# A nanobody against a phytoplasma sigma factor

A cysteine, the only one in the target sequence, sits at the end of a helix near the chain's C-terminus, among lysines and aliphatic side chains. The target is a sigma-70 family RNA polymerase sigma factor from Candidatus Phytoplasma stylosanthis, possibly just one domain of it. The binder is a 122-residue nanobody.

Target sequence: MIKKAFLKKAKTRETEKLLTLFLKDKKNLKLRDKIIKNYEEFVWKMVHSFQYYPKVIEKQDLFQEGILGLPKVLHKYEDIRYSFLNYAIDIIKSNLRELIRKCHIP

Starting nanobody: QVQLVESGGGSVQPGESLRLSCQASGRIPLLALMAWYRQAPGKQRELVARILTRGKRSYGDSAWGRFTISRDNTRNTVYLQMTSLNVEDTAVYYCNGFNFQVLPGGDSGDYWGRGTQVTVSS

Every structure here is a prediction, and every outcome is inferred from those predictions without any measurement. Numbering runs sequentially along each chain and follows no antibody scheme. Each step makes substitutions in the template, the best design so far, and is judged against it.

## CDR3 and CDR1 at the helical face

Q: What does Q101F do in CDR3?

A: It is computed to be unfavorable. The binder's Gln101 makes a backbone hydrogen bond to the target's Asn95, which Phe101 gives up to lie against the target's Lys72. The binder's neighboring Phe100 loses the target's Lys72, Val73 and Ile91, suggesting that the two rings compete for space.

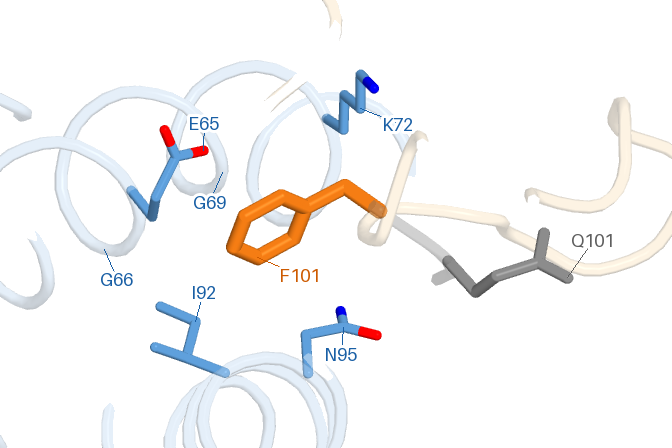
Q101F near the target's Gly69, Lys72 and Asn95, with the old side chain gray, the new one orange and target residues blue. The close-ups each come from a single predicted structure, whose polar contacts are dashed; the text follows the consensus of the predictions, so the two can differ.

Q: How does L30V fare in CDR1?

A: This substitution is computed to be strongly unfavorable, and the binder can no longer be placed reliably. Its Leu30 only grazes the target's Leu68, so the contacts do not explain the result. The leucine may help shape the loop.

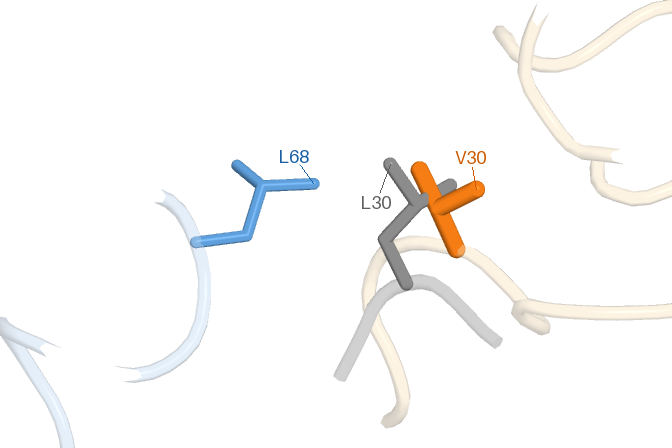
L30V beside the target's Leu68.

Q: What about Q101I?

A: The change is computed to be neutral, and the template stays. The binder's Ile101 keeps the bond to the target's Asn95, as a backbone interaction needs no particular side chain. The binder's Phe100 loses only the target's Val73.

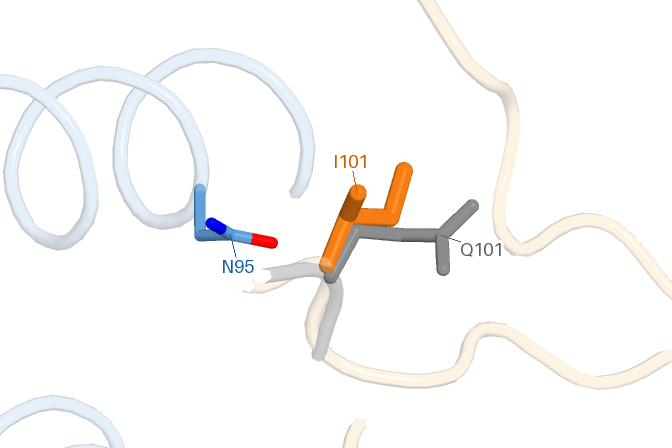
Q101I beside the target's Asn95.

## CDR2 and the acidic patch

Q: What happens with L33R in CDR1 and R54E in CDR2?

A: The pair is computed to be strongly unfavorable, with no dependable binding pose. In the template, the binder's Leu33 rests against the target's Leu99, Lys102 and Cys103, and its Arg54 forms salt bridges with the target's Glu58 and Asp61. Each substitution could bring like charges together, so either may be responsible.

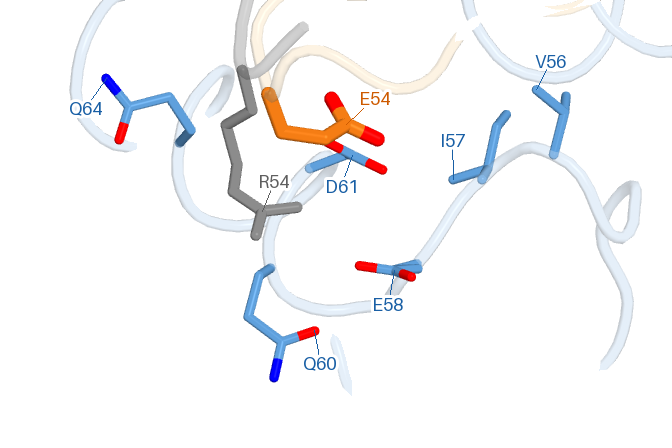
R54E, with the variant laid onto the template's pose, near the target's Glu58, Gln60, Asp61 and Gln64.

Q: How do A32Y in CDR1 and L52M in CDR2 work together?

A: They are computed to be strongly unfavorable and leave the pose uncertain. The binder's Ala32 sits against the target's Glu65, and its Leu52 against the target's Ile57, Asp61 and Leu99. Tyrosine may be too bulky, or flexible methionine may fit less snugly, but the step cannot separate these effects.

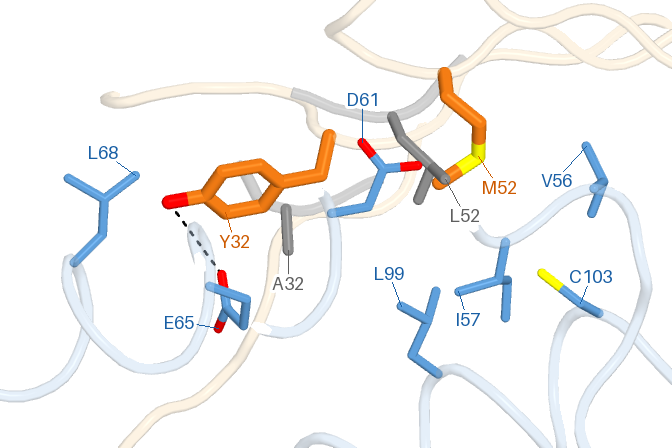
A32Y and L52M near the target's Ile57, Asp61, Glu65 and Leu99.

Q: What comes of R54K with F98I in CDR3?

A: The result is computed to be strongly unfavorable, again without a trustworthy pose. Lysine keeps the charge of the binder's Arg54 but lacks the broad guanidinium group that meets the target's Glu58 and Asp61. Isoleucine replaces a ring lying against the target's Glu98, Leu99 and Lys102. Neither change can be blamed from this step alone.

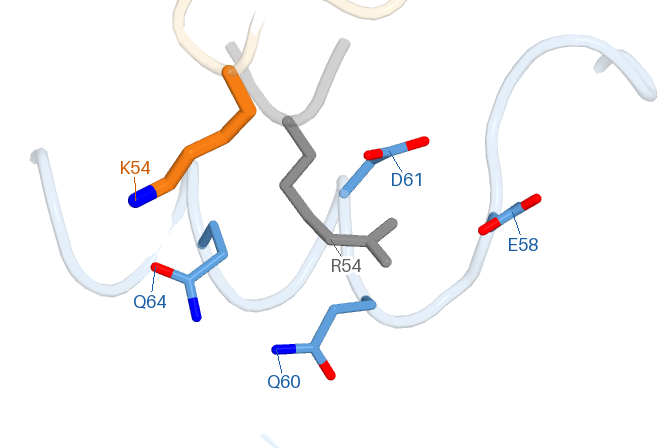
R54K near the target's Glu58, Gln60, Asp61 and Gln64.

Q: And R54Y with D110Q in CDR3?

A: This combination is computed to be strongly unfavorable, and no convincing complex emerges. It removes the charges that link the binder's Arg54 to the target's acidic patch and its Asp110 to the target's Lys102. Neutral polar groups probably make poor replacements in these salt bridges.

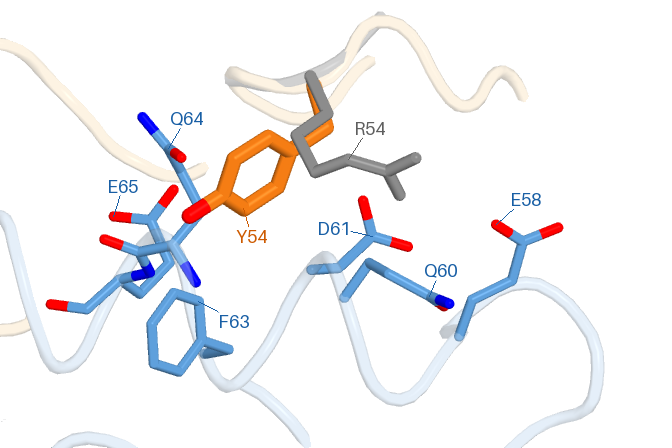
R54Y, with the variant laid onto the template's pose, near the target's Glu58, Asp61 and Gln64.

## CDR3 along the C-terminal helix

Q: What does F98T do?

A: It is computed to be strongly favorable and becomes the template. Where the binder's Phe98 covered the target's Glu98, Leu99 and Lys102, Thr98 touches only Lys102 and hydrogen-bonds to it. The binder's Phe100 moves into the vacated area and gains a backbone bond to the target's Asn95, while the binder's Leu103 now lies against the target's Lys72, Val73, Lys76 and Ile91.

Elsewhere, the binder's Lys56 gains a bond to the backbone of the target's Lys55, though its Thr53 loses one to the target's Glu65, and its Leu33 and Leu52 leave the target's Leu99. Removing the ring seems to let CDR3 settle into a better position.

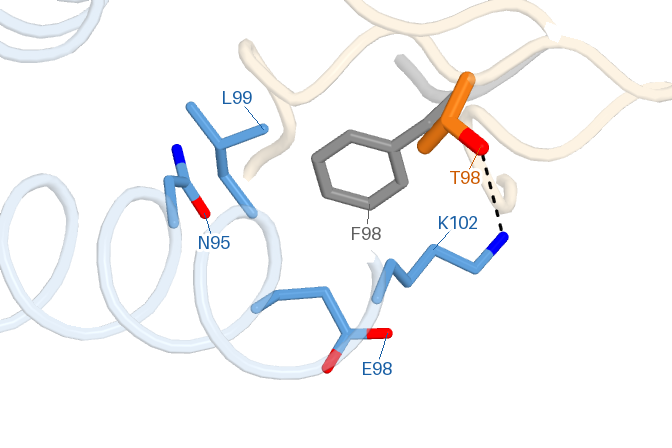
F98T near the target's Asn95, Glu98, Leu99 and Lys102.

Q: How does the template respond to F100L with L103S?

A: The variant is computed to be unfavorable. The binder's Leu100 keeps the target's Asn95, Glu98 and Leu99, trading Lys102 for Glu65, and the binder's Thr53 regains its bond to that glutamate. However, Ser103 only brushes the target's Lys76, abandoning the patch that leucine covered, and the binder's Thr98 loses its hydrogen bond. The lost nonpolar cover is a plausible cause, though it is not isolated.

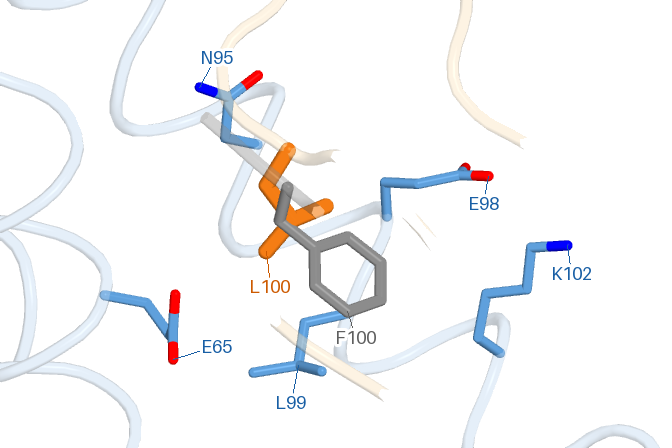
F100L near the target's Glu65, Asn95, Glu98, Leu99 and Lys102.

Q: What does Q101F do alongside Thr98?

A: Here it is computed to be strongly unfavorable. In this template the binder's Gln101 touches the target's Leu68 and Gly69 and makes a backbone bond to Lys72. Phe101 loses that bond and reaches toward the target's Glu65, Ile92 and Asn95. The wider contact apparently does not make up for disturbing the loop.

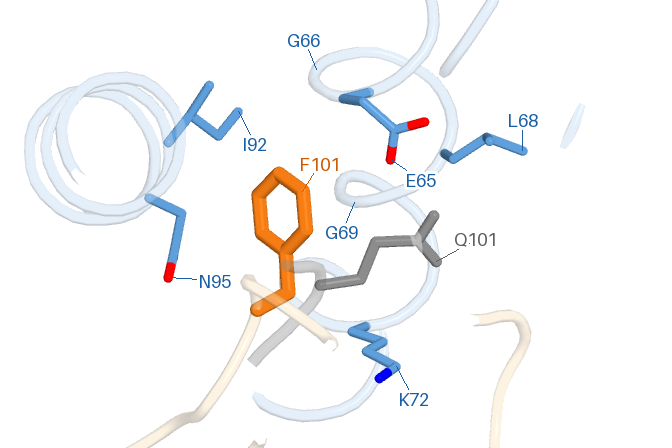
Q101F near the target's Glu65, Leu68, Gly69, Lys72, Ile92 and Asn95.

Q: What about R54K by itself, in CDR2?

A: Even alone, it is computed to be strongly unfavorable, and the pose becomes unreliable. Positive charge at binder position 54 is evidently not enough. Arginine's flat, branched end can probably engage the target's Glu58 and Asp61 together in a way that lysine's single amino group cannot.

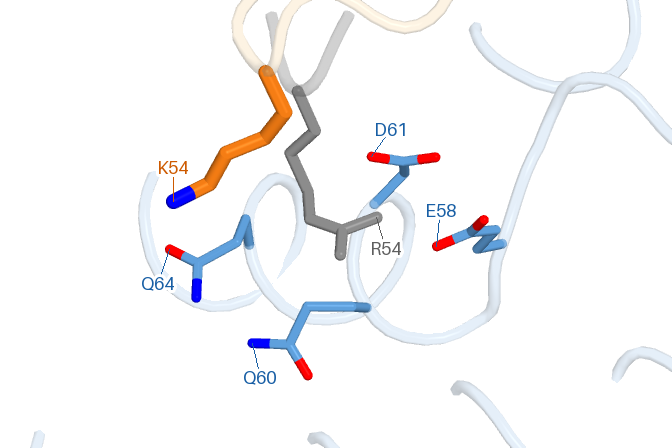
R54K beside the target's Glu58, Gln60, Asp61 and Gln64.

Q: What follows from T98L with F100L?

A: Together they are computed to be favorable, and both enter the template. The binder's Leu98 exchanges threonine's hydrogen bond for contact with the target's Glu98, Leu99 and Lys102. The binder's Leu100 keeps the backbone bond to the target's Asn95 and extends to Glu65. The binder's Leu33 and Thr53 also recover the target's Leu99 and Glu65, respectively.

Two leucines may share this surface better than two rings, covering the target's Leu99 and the carbon stems of its charged neighbors without crowding. The credit belongs to the pair.

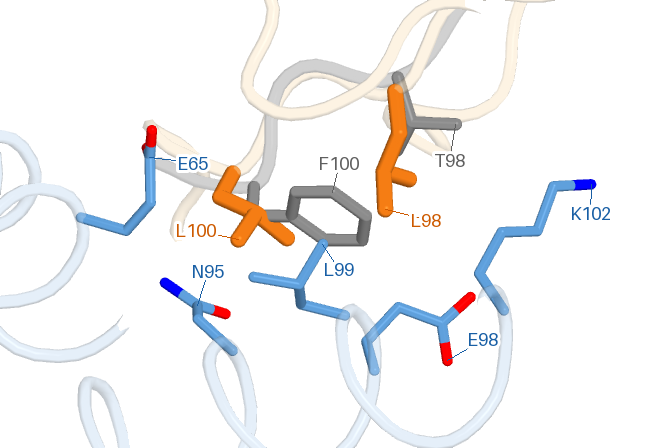
T98L and F100L near the target's Glu65, Asn95, Glu98, Leu99 and Lys102.

## The loops around the central contact

Q: How do A32G in CDR1 and D110F in CDR3 fare?

A: The outcome is computed to be strongly unfavorable, and the binder adopts a different pose. Its Gly32 leaves the target's Glu65 and only skims Gln60 and Gln64. Its Phe110, unable to form a salt bridge with the target's Lys102, lands on the target's Ile36, Ile67, Leu68 and Pro71. A lost charge pair, an exposed ring or a looser CDR1 could each encourage the move.

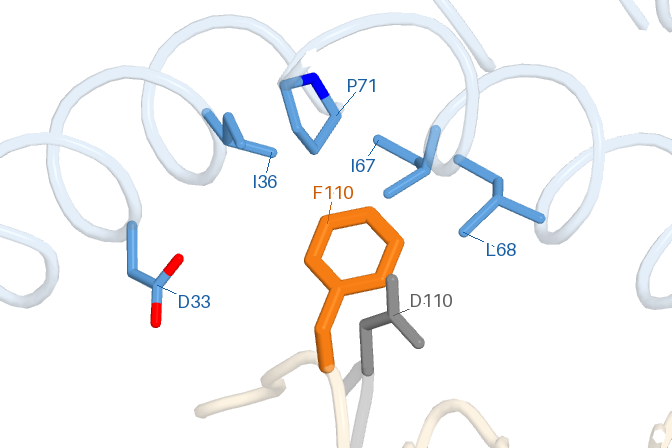
D110F, with the old binder laid onto the new pose, near the target's Ile36, Ile67, Leu68 and Pro71.

Q: What does Q101F do next to the two leucines?

A: In this setting too, it is computed to be unfavorable. The binder's Phe101 enters the groove lined by the target's Gly69, Lys72, Val73, Ile91, Ile92 and Asn95, and its backbone bond switches from Lys72 to Asn95. The binder's Leu100 and Val102 lose their own bonds to that asparagine. In each template tested, the ring seems to gain contact at the expense of the loop's existing interactions.

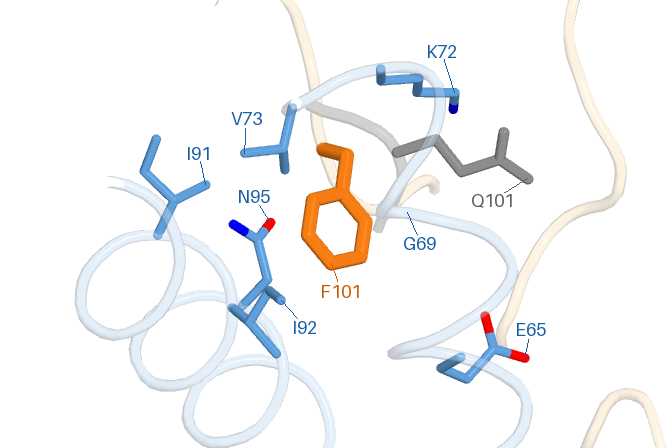
Q101F near the target's Gly69, Lys72, Val73, Ile91, Ile92 and Asn95.

Q: What is the effect of A32V in CDR1?

A: Valine is computed to be unfavorable. It keeps alanine's contact with the target's Glu65 and adds Leu99, but the binder's Thr53 loses its hydrogen bond to the target's Glu65, and its Lys56 loses a salt bridge with the target's Glu58. The extra bulk probably nudges CDR2 out of place.

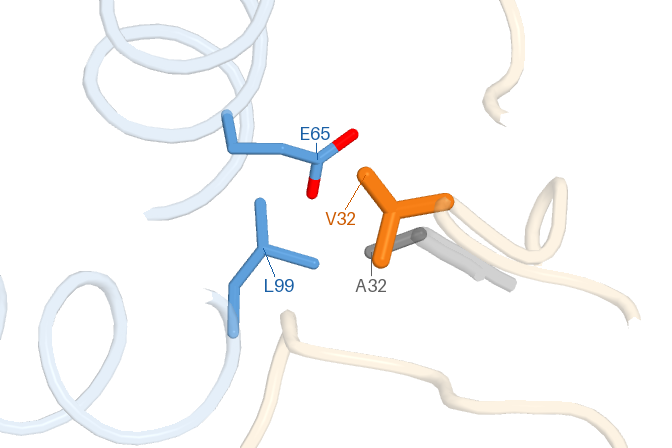
A32V beside the target's Glu65 and Leu99.

Q: What about G106L in CDR3?

A: It is computed to be neutral and is not carried forward. Neither side of the substitution makes lasting contact with the target, so the leucine has nothing to cover. The binder's Gln101 loses its backbone bond to the target's Lys72 with little apparent cost.

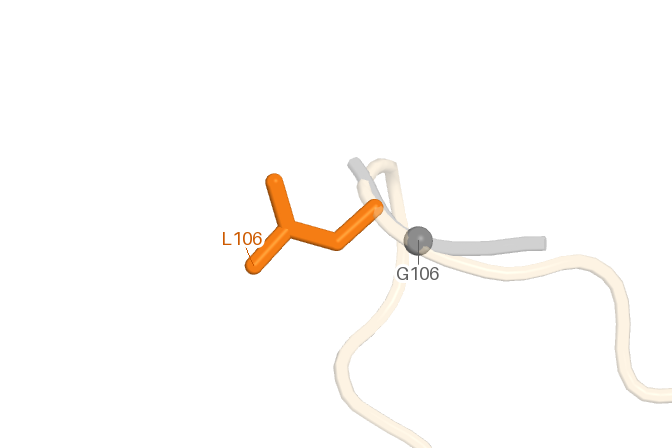
G106L, with no target residue close enough to be drawn.

Q: What happens with L100F and L103N in CDR3?

A: These substitutions are computed to be strongly unfavorable. The binder's Phe100 leaves the target's Glu98 and Leu99 for its starting groove near Val73 and Ile91, losing the backbone bond to Asn95. The binder's Asn103 scarcely reaches the target's Lys76, where leucine also covered Lys72 and Val73. CDR3 appears to slip back toward its original arrangement, though either change could drive this.

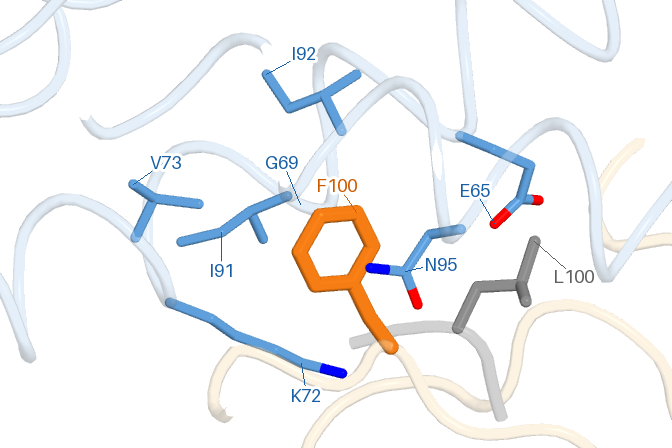
L100F near the target's Glu65, Gly69, Lys72, Val73, Ile91 and Asn95.

Q: How about L33V in CDR1 with R50P in CDR2?

A: The pairing is computed to be strongly unfavorable. The binder's Val33 retains leucine's contacts with the target's Leu99, Lys102 and Cys103. Pro50, however, cannot replace the hydrogen bonds from the binder's Arg50 to the backbone of the target's Lys102 and Cys103, and it makes only faint contact. Proline is the likelier cause, although it is not tested alone.

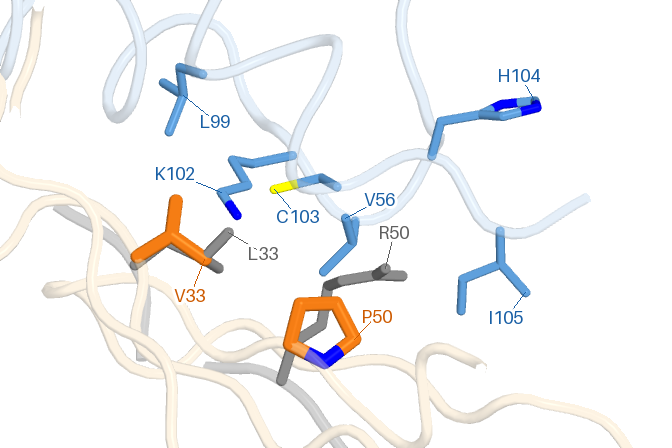
L33V and R50P near the target's Leu99, Lys102, Cys103 and Ile105.

Q: What do L103Q and D110W do in CDR3?

A: They are computed to be strongly unfavorable. The binder's Gln103 hydrogen-bonds to the target's Lys76 but no longer covers Lys72 and Val73. The binder's Trp110 leans on the target's Lys102 without a salt bridge, and its Gln101 loses the target's Leu68 and Lys72. Both substitutions seem to suit their surroundings less well, and their shares are unknown.

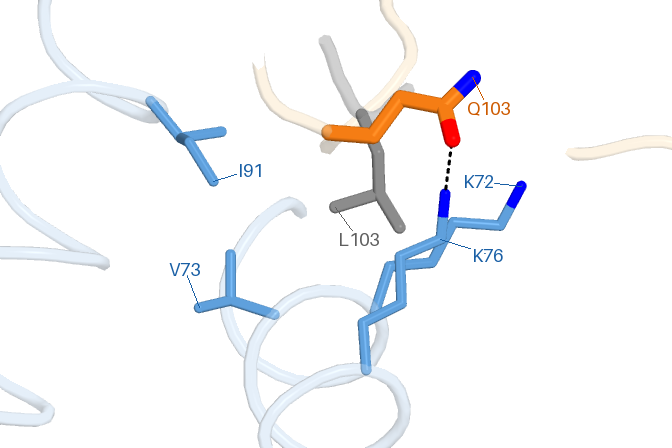
L103Q near the target's Lys72, Val73, Lys76 and Ile91.

## What this target wants from a binder

The best design differs from the start by F98L and F100L, with position 98 passing through threonine. Against the start it is computed to be strongly favorable, and its interface is predicted with confidence.

Final nanobody: QVQLVESGGGSVQPGESLRLSCQASGRIPLLALMAWYRQAPGKQRELVARILTRGKRSYGDSAWGRFTISRDNTRNTVYLQMTSLNVEDTAVYYCNGLNLQVLPGGDSGDYWGRGTQVTVSS

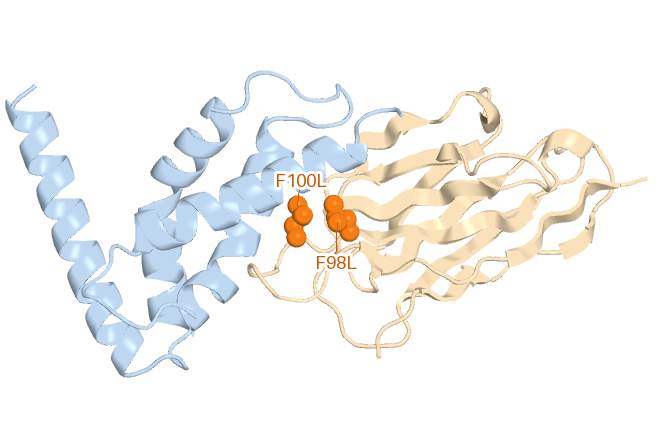
The final complex, with the target pale blue, the binder pale orange and the side chains that differ from the start as orange spheres.

The predictions favor arginine at binder position 54, facing the target's Glu58 and Asp61, where even lysine is a poor substitute. They favor medium-sized aliphatic side chains at binder positions 98 and 100, around the target's Leu99, and a small alanine at 32, against the target's Glu65. Backbone bonds from the binder's Leu100 and Val102 to the target's Asn95 accompany the preferred CDR3 arrangement.

Other preferences rest on paired substitutions and are less certain. The predictions support keeping the binder's Arg50 at the end of the target's cysteine-bearing helix, its Asp110 opposite the target's Lys102, and its Leu103 over the target's Val73 and neighboring lysines. The binder's Leu33 and Leu52 complete the nonpolar center.

The predictions disfavor phenylalanine at binder position 101, valine at 30 or 32, and combinations that remove salt bridges or make position 103 polar. Overall, they favor side chains that let neighboring residues keep their places over those that merely touch more of the target.